The target is an EGF-like calcium-binding domain-containing protein from Neognathae, possibly just one domain of it.

Target sequence: MGPGMRWGAGRGRPCSPSVPAADVDECAGKQHNCSQGDLCINTFGGHRCVRPKCPPPRHNTSYVKTSAFQCERNPCPMDSRACRLAATSISFHYLPLQANRTVPHVLFKMSTTRFVGDSLRFAITGGRGQGVFTVRRSDRQTGELVLTNPVVGPATLEVELEMSEFSRKVLLGKHIFKVTAFVSPYEF

Starting minibinder sequence: MIASMLRIARRVAEENPDDAFLQRKARRARRRLRRFAREGLDGSEALQRFWRRFRRMVARHLDQ

This is the structural model for those sequences.
């Protein structure tokens, strides 16, 4: 069993097409049915179409879409504490998950390459699937989302994670990770 | 503020490494933002208009 999923591992090789029970890359073919503008996510035994959206503007806080899966907060008005306390970034992560996965299983890692403060905190802050996960620190700059209970598919698990950076107990920034796991009906 | 805008433009380039269109647009946006800063135009209507156009262009491109 290899290490859990790592953020930024974008160069996954497809499995050999000669493996007869392996998943097919549904998103590479013309046979997926995602609408224009949707993103296709391969799952075990199929695909899913998603269209993550940045939060709508609130009167003091707005976000810029900076990639297909990433939002960054626009500069705050000088007199808005609510804006400064809002998340600095929001990212969306879509992951396939095998049914009845042996636990514990590290599903997702959070880290920062620009650690300016003196501490990071990691937390689960919501989501329908949060009861089967925990968050733990793996080192000073990395938190891990860990599956702690096996899950039977088909199911969609949603968990919202927060990484908060502090310096001398002052919040420097808060980053939200919205993780969606597509649990296969198959145990392979 | 121009510093935050420069950071966001850099993020667009970093988060879309294989997108030549966004690489070019982010690079040009950073050059223009630095020019706004040198000319003391932080807070100007021209800067805000430029930033709004940049944000909408990026979003439109990503939604194709």
């Amino acid at each position: 069993m290899g290490p859990g999923m790592r953020w930024g591992a974008g160069r996954g090789r497809p499995c050999s097409p000669s493996v007869p029970a392996a998943d097919v890359d549904e998103c590479a073919g013309k046979q997926h049915n995602c609408s224009q503008g949707d993103l296709c996510i391969n799952t075990f035994g199929g695909h899913r179409c998603v269209r993550p959206k940045c939060p709508p503007p609130r009167h003091n806080t707005s976000y810029v879409k900076t990639s297909a899966f990433q939002c960054e907060r626009n500069p705050c008005p000088m007199d808005s504490r609510a804006c400064r306390l809002a998340a600095t970034s929001i990212s969306f992560h879509y992951l396939p998950l095998q049914a009845n996965r042996t636990v514990p299983h590290v599903l997702f890692k959070m880290s920062t390459t620009r650690f300016v403060g003196d501490s990071l905190r990691f937390a689960i802050t919501g989501g329908r699937g949060q009861g089967v996960f925990t968050v733990r620190r793996s080192d000073r700059q990395t938190g891990e989302l860990v599956l702690t209970n096996p899950v039977v598919g088909p199911a969609t698990l949603e968990v919202e994670l927060e990484m908060s950076e502090f310096s001398r107990k002052v919040l420097l920034g808060k980053h939200i990770f919205k993780v969606t796991a597509f649990v296969s009906p198959y145990e392979f | 503020m121009i510093a935050s805008m420069l950071r966001i433009a850099r993020r667009v380039a970093e988060e879309n490494p294989d997108d030549a269109f966004l690489q070019r647009k982010a690079r040009r946006a950073r050059r223009r933002l630095r020019r706004f800063a040198r000319e003391g135009l932080d807070g100007s209507e021209a800067l805000q208009r430029f930033w709004r156009r940049f944000r909408r262009m990026v979003a439109r491109h990503l939604d194709q």

All the structures and outcomes here are computed rather than measured, so a real binder may behave differently.

Ser4, in the binder's first helix, rests against the target's Pro75. What does the edit S4V do? The candidate ranks higher than the starting design and becomes the running best. Val4 lies against the same proline, and its branched hydrocarbon side chain probably suits that nonpolar ring better than a small hydroxyl group does.

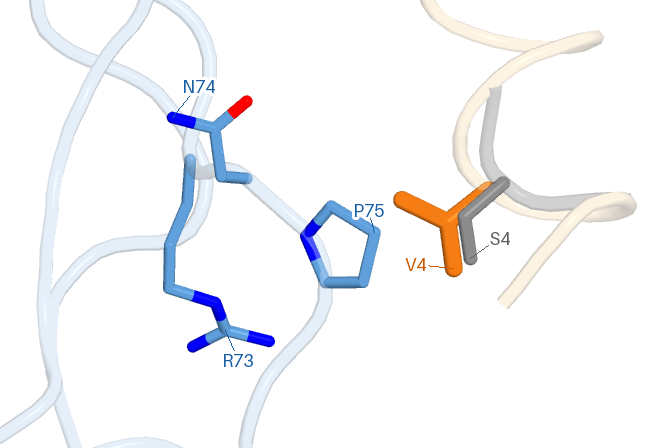
S4V beside the target's Arg73, Asn74 and Pro75, with the old side chain in gray, the new one in orange and target residues in blue. Here and below, any dashes link polar atoms that lie close in one sampled model; the description keeps to bonds found in a majority of the models.

The binder's Glu15 hydrogen-bonds to the target's Thr66, leans on Gln70 and sits near the similarly charged Glu72. How does E15M compare? Predicted affinity is essentially unchanged, so the running best stands. Met15 keeps the contact with Gln70 but loses both the hydrogen bond and the negative charge. Relief from repulsion may roughly cancel the cost of the missing bond.

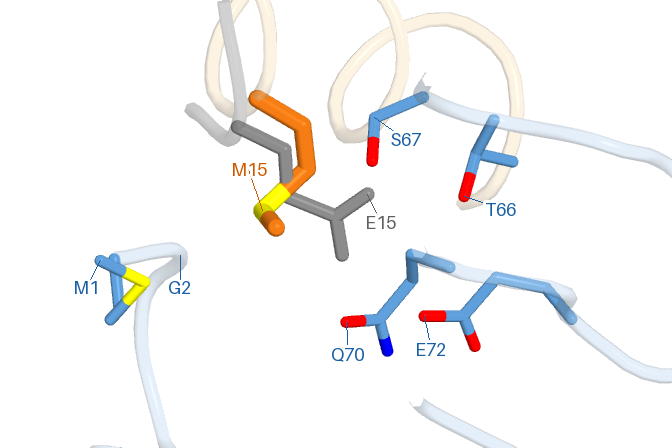
E15M with the target's Thr66, Ser67, Gln70 and Glu72.

Near the end of the binder's third helix, Asp63 forms a salt bridge with the target's Lys65. What follows from D63N? This candidate comes out behind in the prediction and is dropped. Asn63 only grazes Lys65 and Gly37 of the target. Since asparagine has nearly the shape of aspartate, the lost charge is the likely cause.

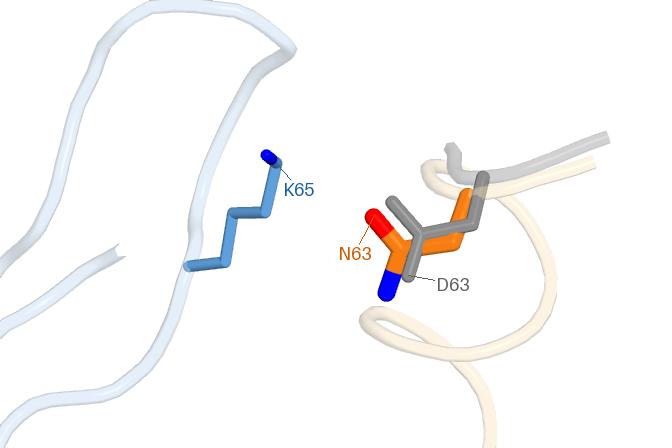
D63N next to the target's Lys65.

Val58, also in the binder's third helix, just brushes the target's Lys65. How does V58E fare? It ranks far lower than the running best, and the model cannot place the binder with confidence. The valine's faint contact does not explain so large a loss. One possibility is that glutamate puts a charge in a sheltered spot, disturbing the binder's own packing or its fit to the target.

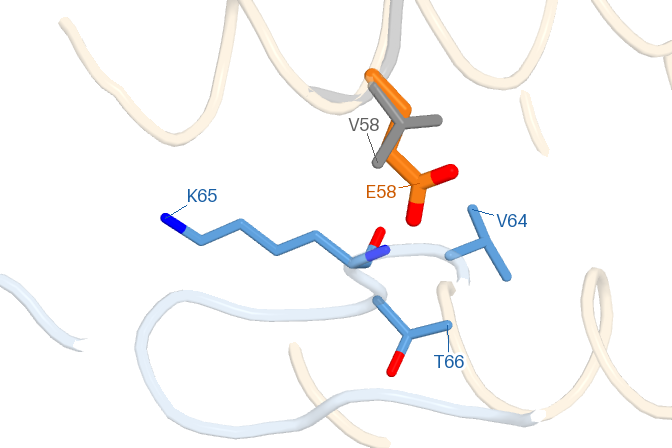
V58E laid onto the earlier design's pose, near the target's Val64, Lys65 and Thr66.

In the binder's first helix, Ile8 sits against Val64 on a strand of the target. What is the effect of I8S? Predicted affinity decreases sharply, and the edit is discarded. No reliable bound arrangement emerges. Isoleucine and valine make a natural hydrophobic pair, and small, polar serine probably leaves a gap where the interface needs nonpolar bulk.

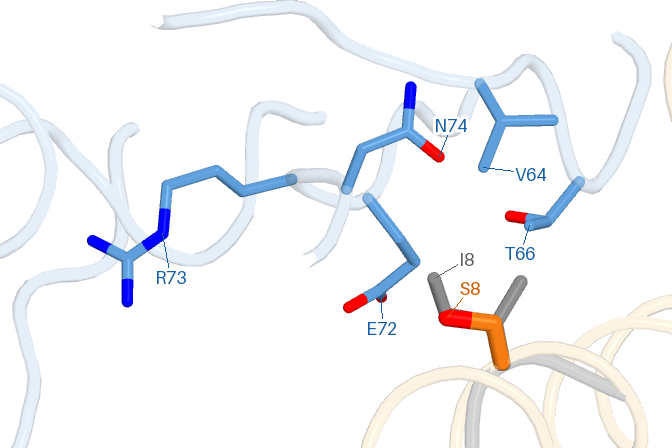
I8S laid onto the earlier design's pose, with the target's Val64, Thr66, Glu72, Arg73 and Asn74.

The binder still has Glu15, bonded to the target's Thr66, touching Gln70 and close to Glu72. What happens with E15Q? The candidate comes out ahead in the prediction and takes over as the running best. Gln15 retains both the hydrogen bond to Thr66 and the contact with Gln70. It seems to remove the repulsion from Glu72 without giving up the bond, as methionine did. The gain comes even though the binder's Arg11 now lies near another positive charge, the target's Arg114.

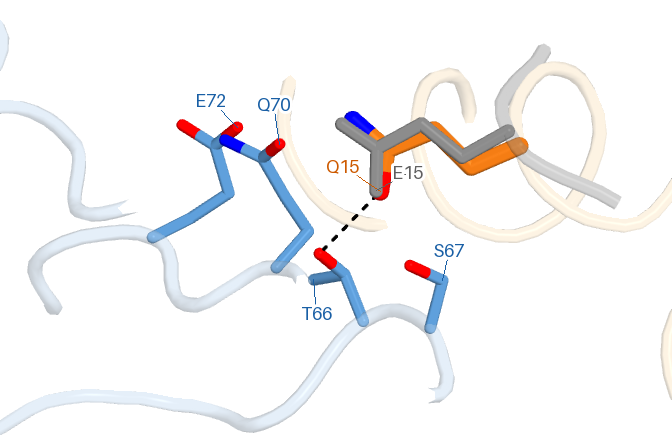
E15Q among the target's Thr66, Ser67, Gln70 and Glu72.

Trp51, in the binder's third helix, makes a hydrogen bond to the target's Asn74. Where does W51L leave the design? It falls far behind in the prediction, so tryptophan stays. The position of the binder on the target becomes uncertain. Leucine is hydrophobic too, but it lacks both the broad ring and its hydrogen-bonding NH. Either loss could matter, and this edit cannot separate them.

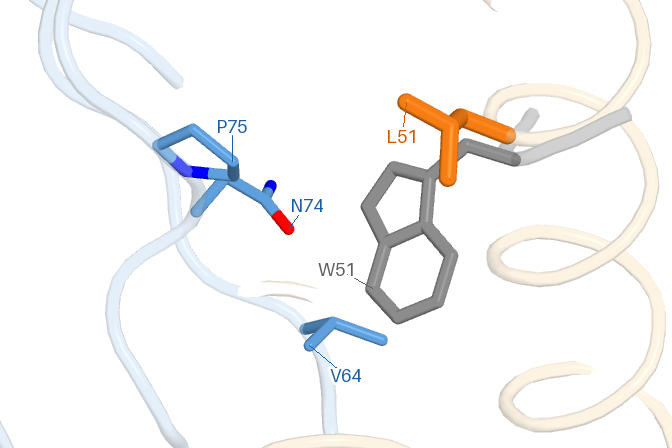
W51L near the target's Val64, Asn74 and Pro75.

Arg56, in the same binder helix, has no consistent contact with the target. What comes of reversing its charge with R56E? The candidate ranks about level with the running best and is not kept. Glu56 finds no steady partner either, which probably explains the tolerance. Elsewhere, the binder's Arg11 is no longer close to the target's Arg114, with no evident benefit.

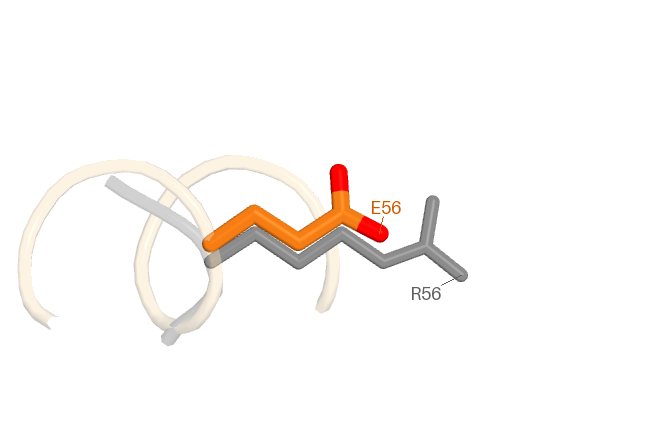
R56E, with no target residue near enough to be drawn.

Met5, in the binder's first helix, lies against the target's Pro75. Is M5W expected to help, hurt or do neither? It is expected to hurt, and methionine is retained. Trp5 still meets Pro75 and even adds a hydrogen bond to the target's Asn74, so the contacts alone do not account for the decline. The large, rigid ring may fit less comfortably than a flexible methionine.

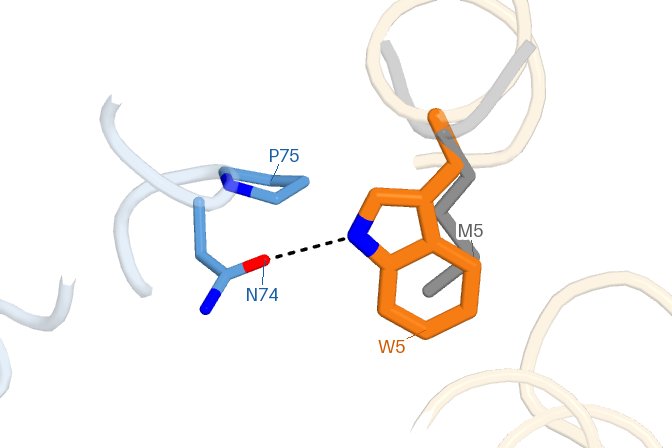
M5W beside the target's Asn74 and Pro75.

Further along that helix, the binder's Val12 presses on the target's Thr66. How does the design respond to V12N? Predicted affinity decreases steeply, and the running best is unchanged. Asn12 stays against Thr66 and gains a hydrogen bond to its backbone. That bond may be too little to repay the cost of taking a polar amide out of water and losing valine's nonpolar surface.

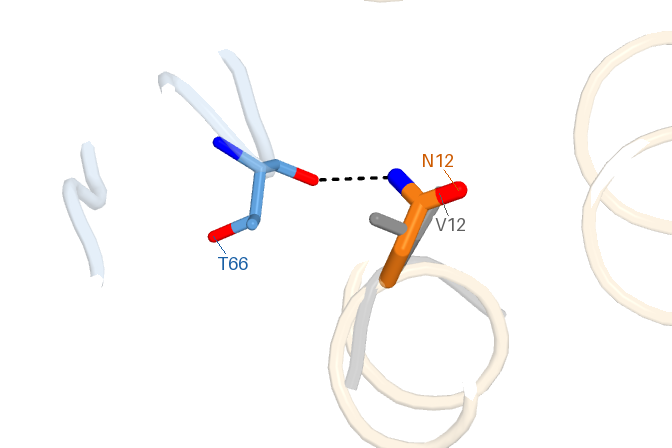
V12N against the target's Thr66.

The binder's Glu14, in the first helix, forms a salt bridge with the target's Arg114. What does shortening it through E14D do? The prediction shows little difference, and the edit is not adopted. Asp14 makes no lasting contact with the target, presumably because its reach is shorter. The bridge therefore seems to contribute little, as is common for charge pairs exposed to water.

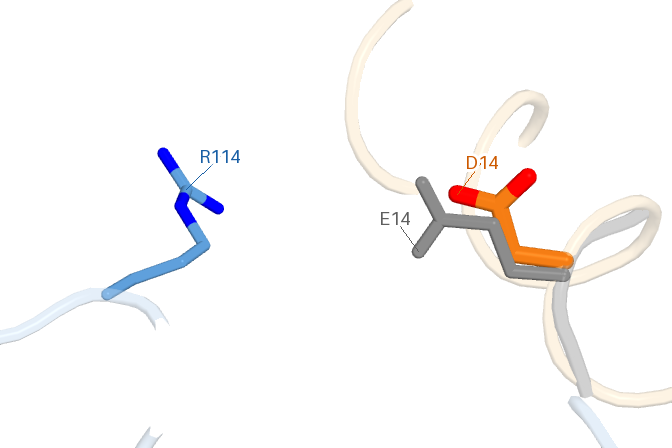
E14D and the target's Arg114.

Arg55, in the binder's third helix, lies across the target's Val64. How does R55Q rank? It ranks higher, making this candidate the new running best. Gln55 preserves the contact with Val64 and adds a hydrogen bond to the target's Asn74. The likely advantage is a bond gained without sacrificing packing, though removing a charge from beside a hydrophobic residue may also contribute.

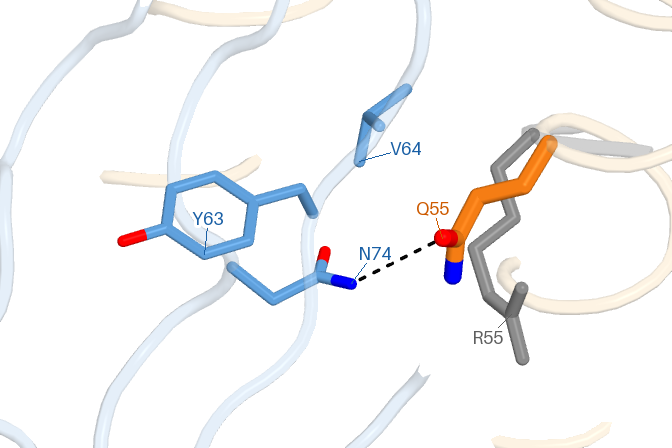
R55Q with the target's Tyr63, Val64 and Asn74.

The binder's Gln15 hydrogen-bonds to the target's Thr66 and rests on Gln70. What changes with Q15S? Predicted affinity holds about steady, and glutamine remains in the running best. Ser15 gives up the bond to Thr66 and forms one with Gln70 instead. Taken with the glutamate and methionine results, this suggests that the position favors an uncharged side chain able to hydrogen-bond, with some freedom in length and partner.

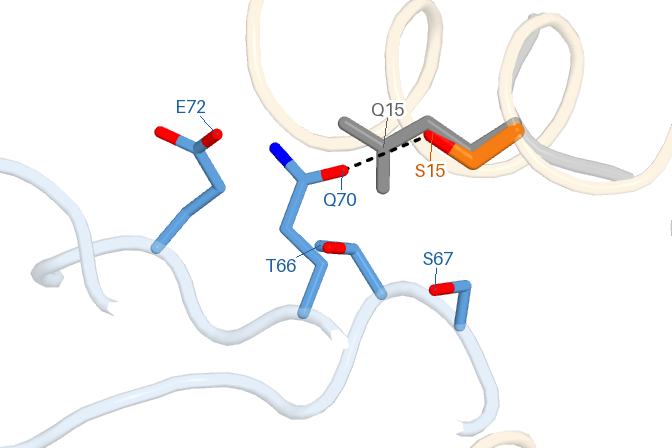
Q15S among the target's Thr66, Ser67, Gln70 and Glu72.

In the loop after the binder's first helix, Asn16 hydrogen-bonds to the backbone of the target's Thr66 and touches Ser67. What is the result of N16T? The candidate ranks lower and is set aside. Thr16 keeps the contact with Ser67, but the backbone bond is gone. Threonine's hydroxyl, on a shorter, branched side chain, probably cannot reach where asparagine's amide does.

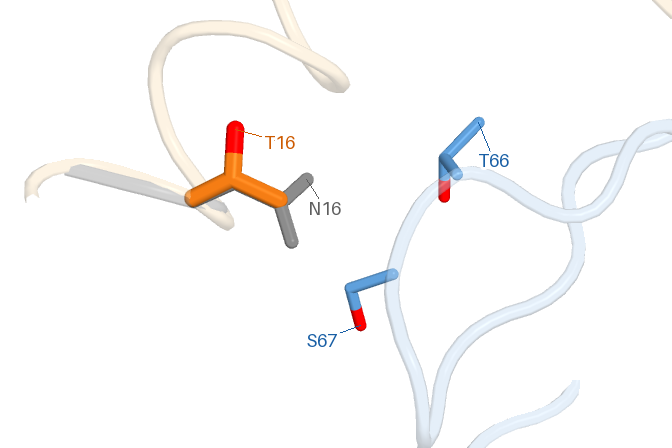
N16T near the target's Thr66 and Ser67, with the old binder laid onto the new pose.

The binder's Glu14 still pairs with the target's Arg114. How does the charge reversal E14R turn out? It is expected neither to help nor to hurt appreciably, so the running best stays. Arg14 has no stable contact with the target and may simply turn toward the solvent. As with aspartate, losing the salt bridge appears to cost little.

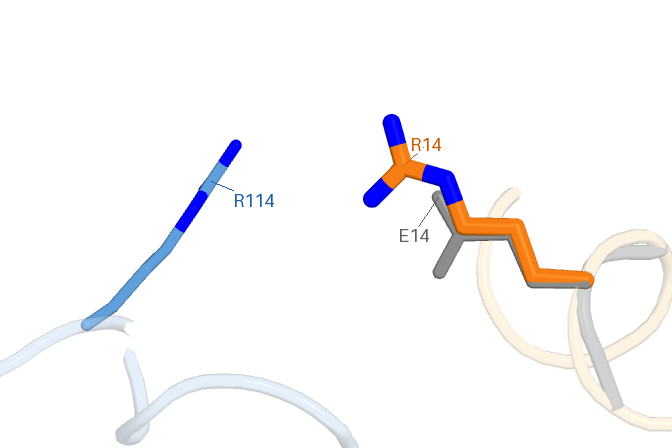
E14R and the target's Arg114.

The best design overall carries S4V, E15Q and R55Q. It ranks far higher than the starting design, and its interface is predicted with confidence.

Final sequence: MIAVMLRIARRVAEQNPDDAFLQRKARRARRRLRRFAREGLDGSEALQRFWRRFQRMVARHLDQ

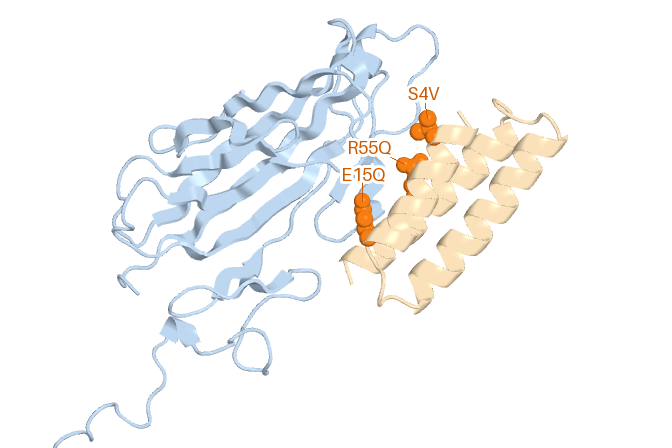
The whole final complex, with the target in pale blue, the binder in pale orange and the side chains that differ from the start as orange spheres.

The predictions favor a binder that lays its first and third helices along the target's strand from Val64 to Ser67 and the nearby Asn74 and Pro75. The nonpolar part of that fit comes from the binder's Ile8 on Val64, Val12 on Thr66, and Val4 and Met5 on Pro75. Val58 is also worth keeping, although it hardly meets the target.

Around these, the predictions favor well-placed polar groups on the binder: Trp51 and Gln55 bonding to Asn74, Asn16 reaching the backbone of Thr66, and a negative charge at position 63 for Lys65. Position 15, near the target's Glu72, does best with a neutral hydrogen-bonding residue such as glutamine or serine. Arg11 bridges to Glu72 and Leu62 touches Lys65 and Ser67, but neither binder residue was varied. Positions 14 and 56 tolerate even a reversal of charge.

The changes to avoid, going by the predictions, are polar or charged replacements at binder positions 8, 12 and 58, a bulky ring at 5, and the loss of Trp51, Asn16's backbone bond or Asp63's charge. An added hydrogen bond is no guarantee of improvement against this target, and the side chain that brings it must also suit its surroundings.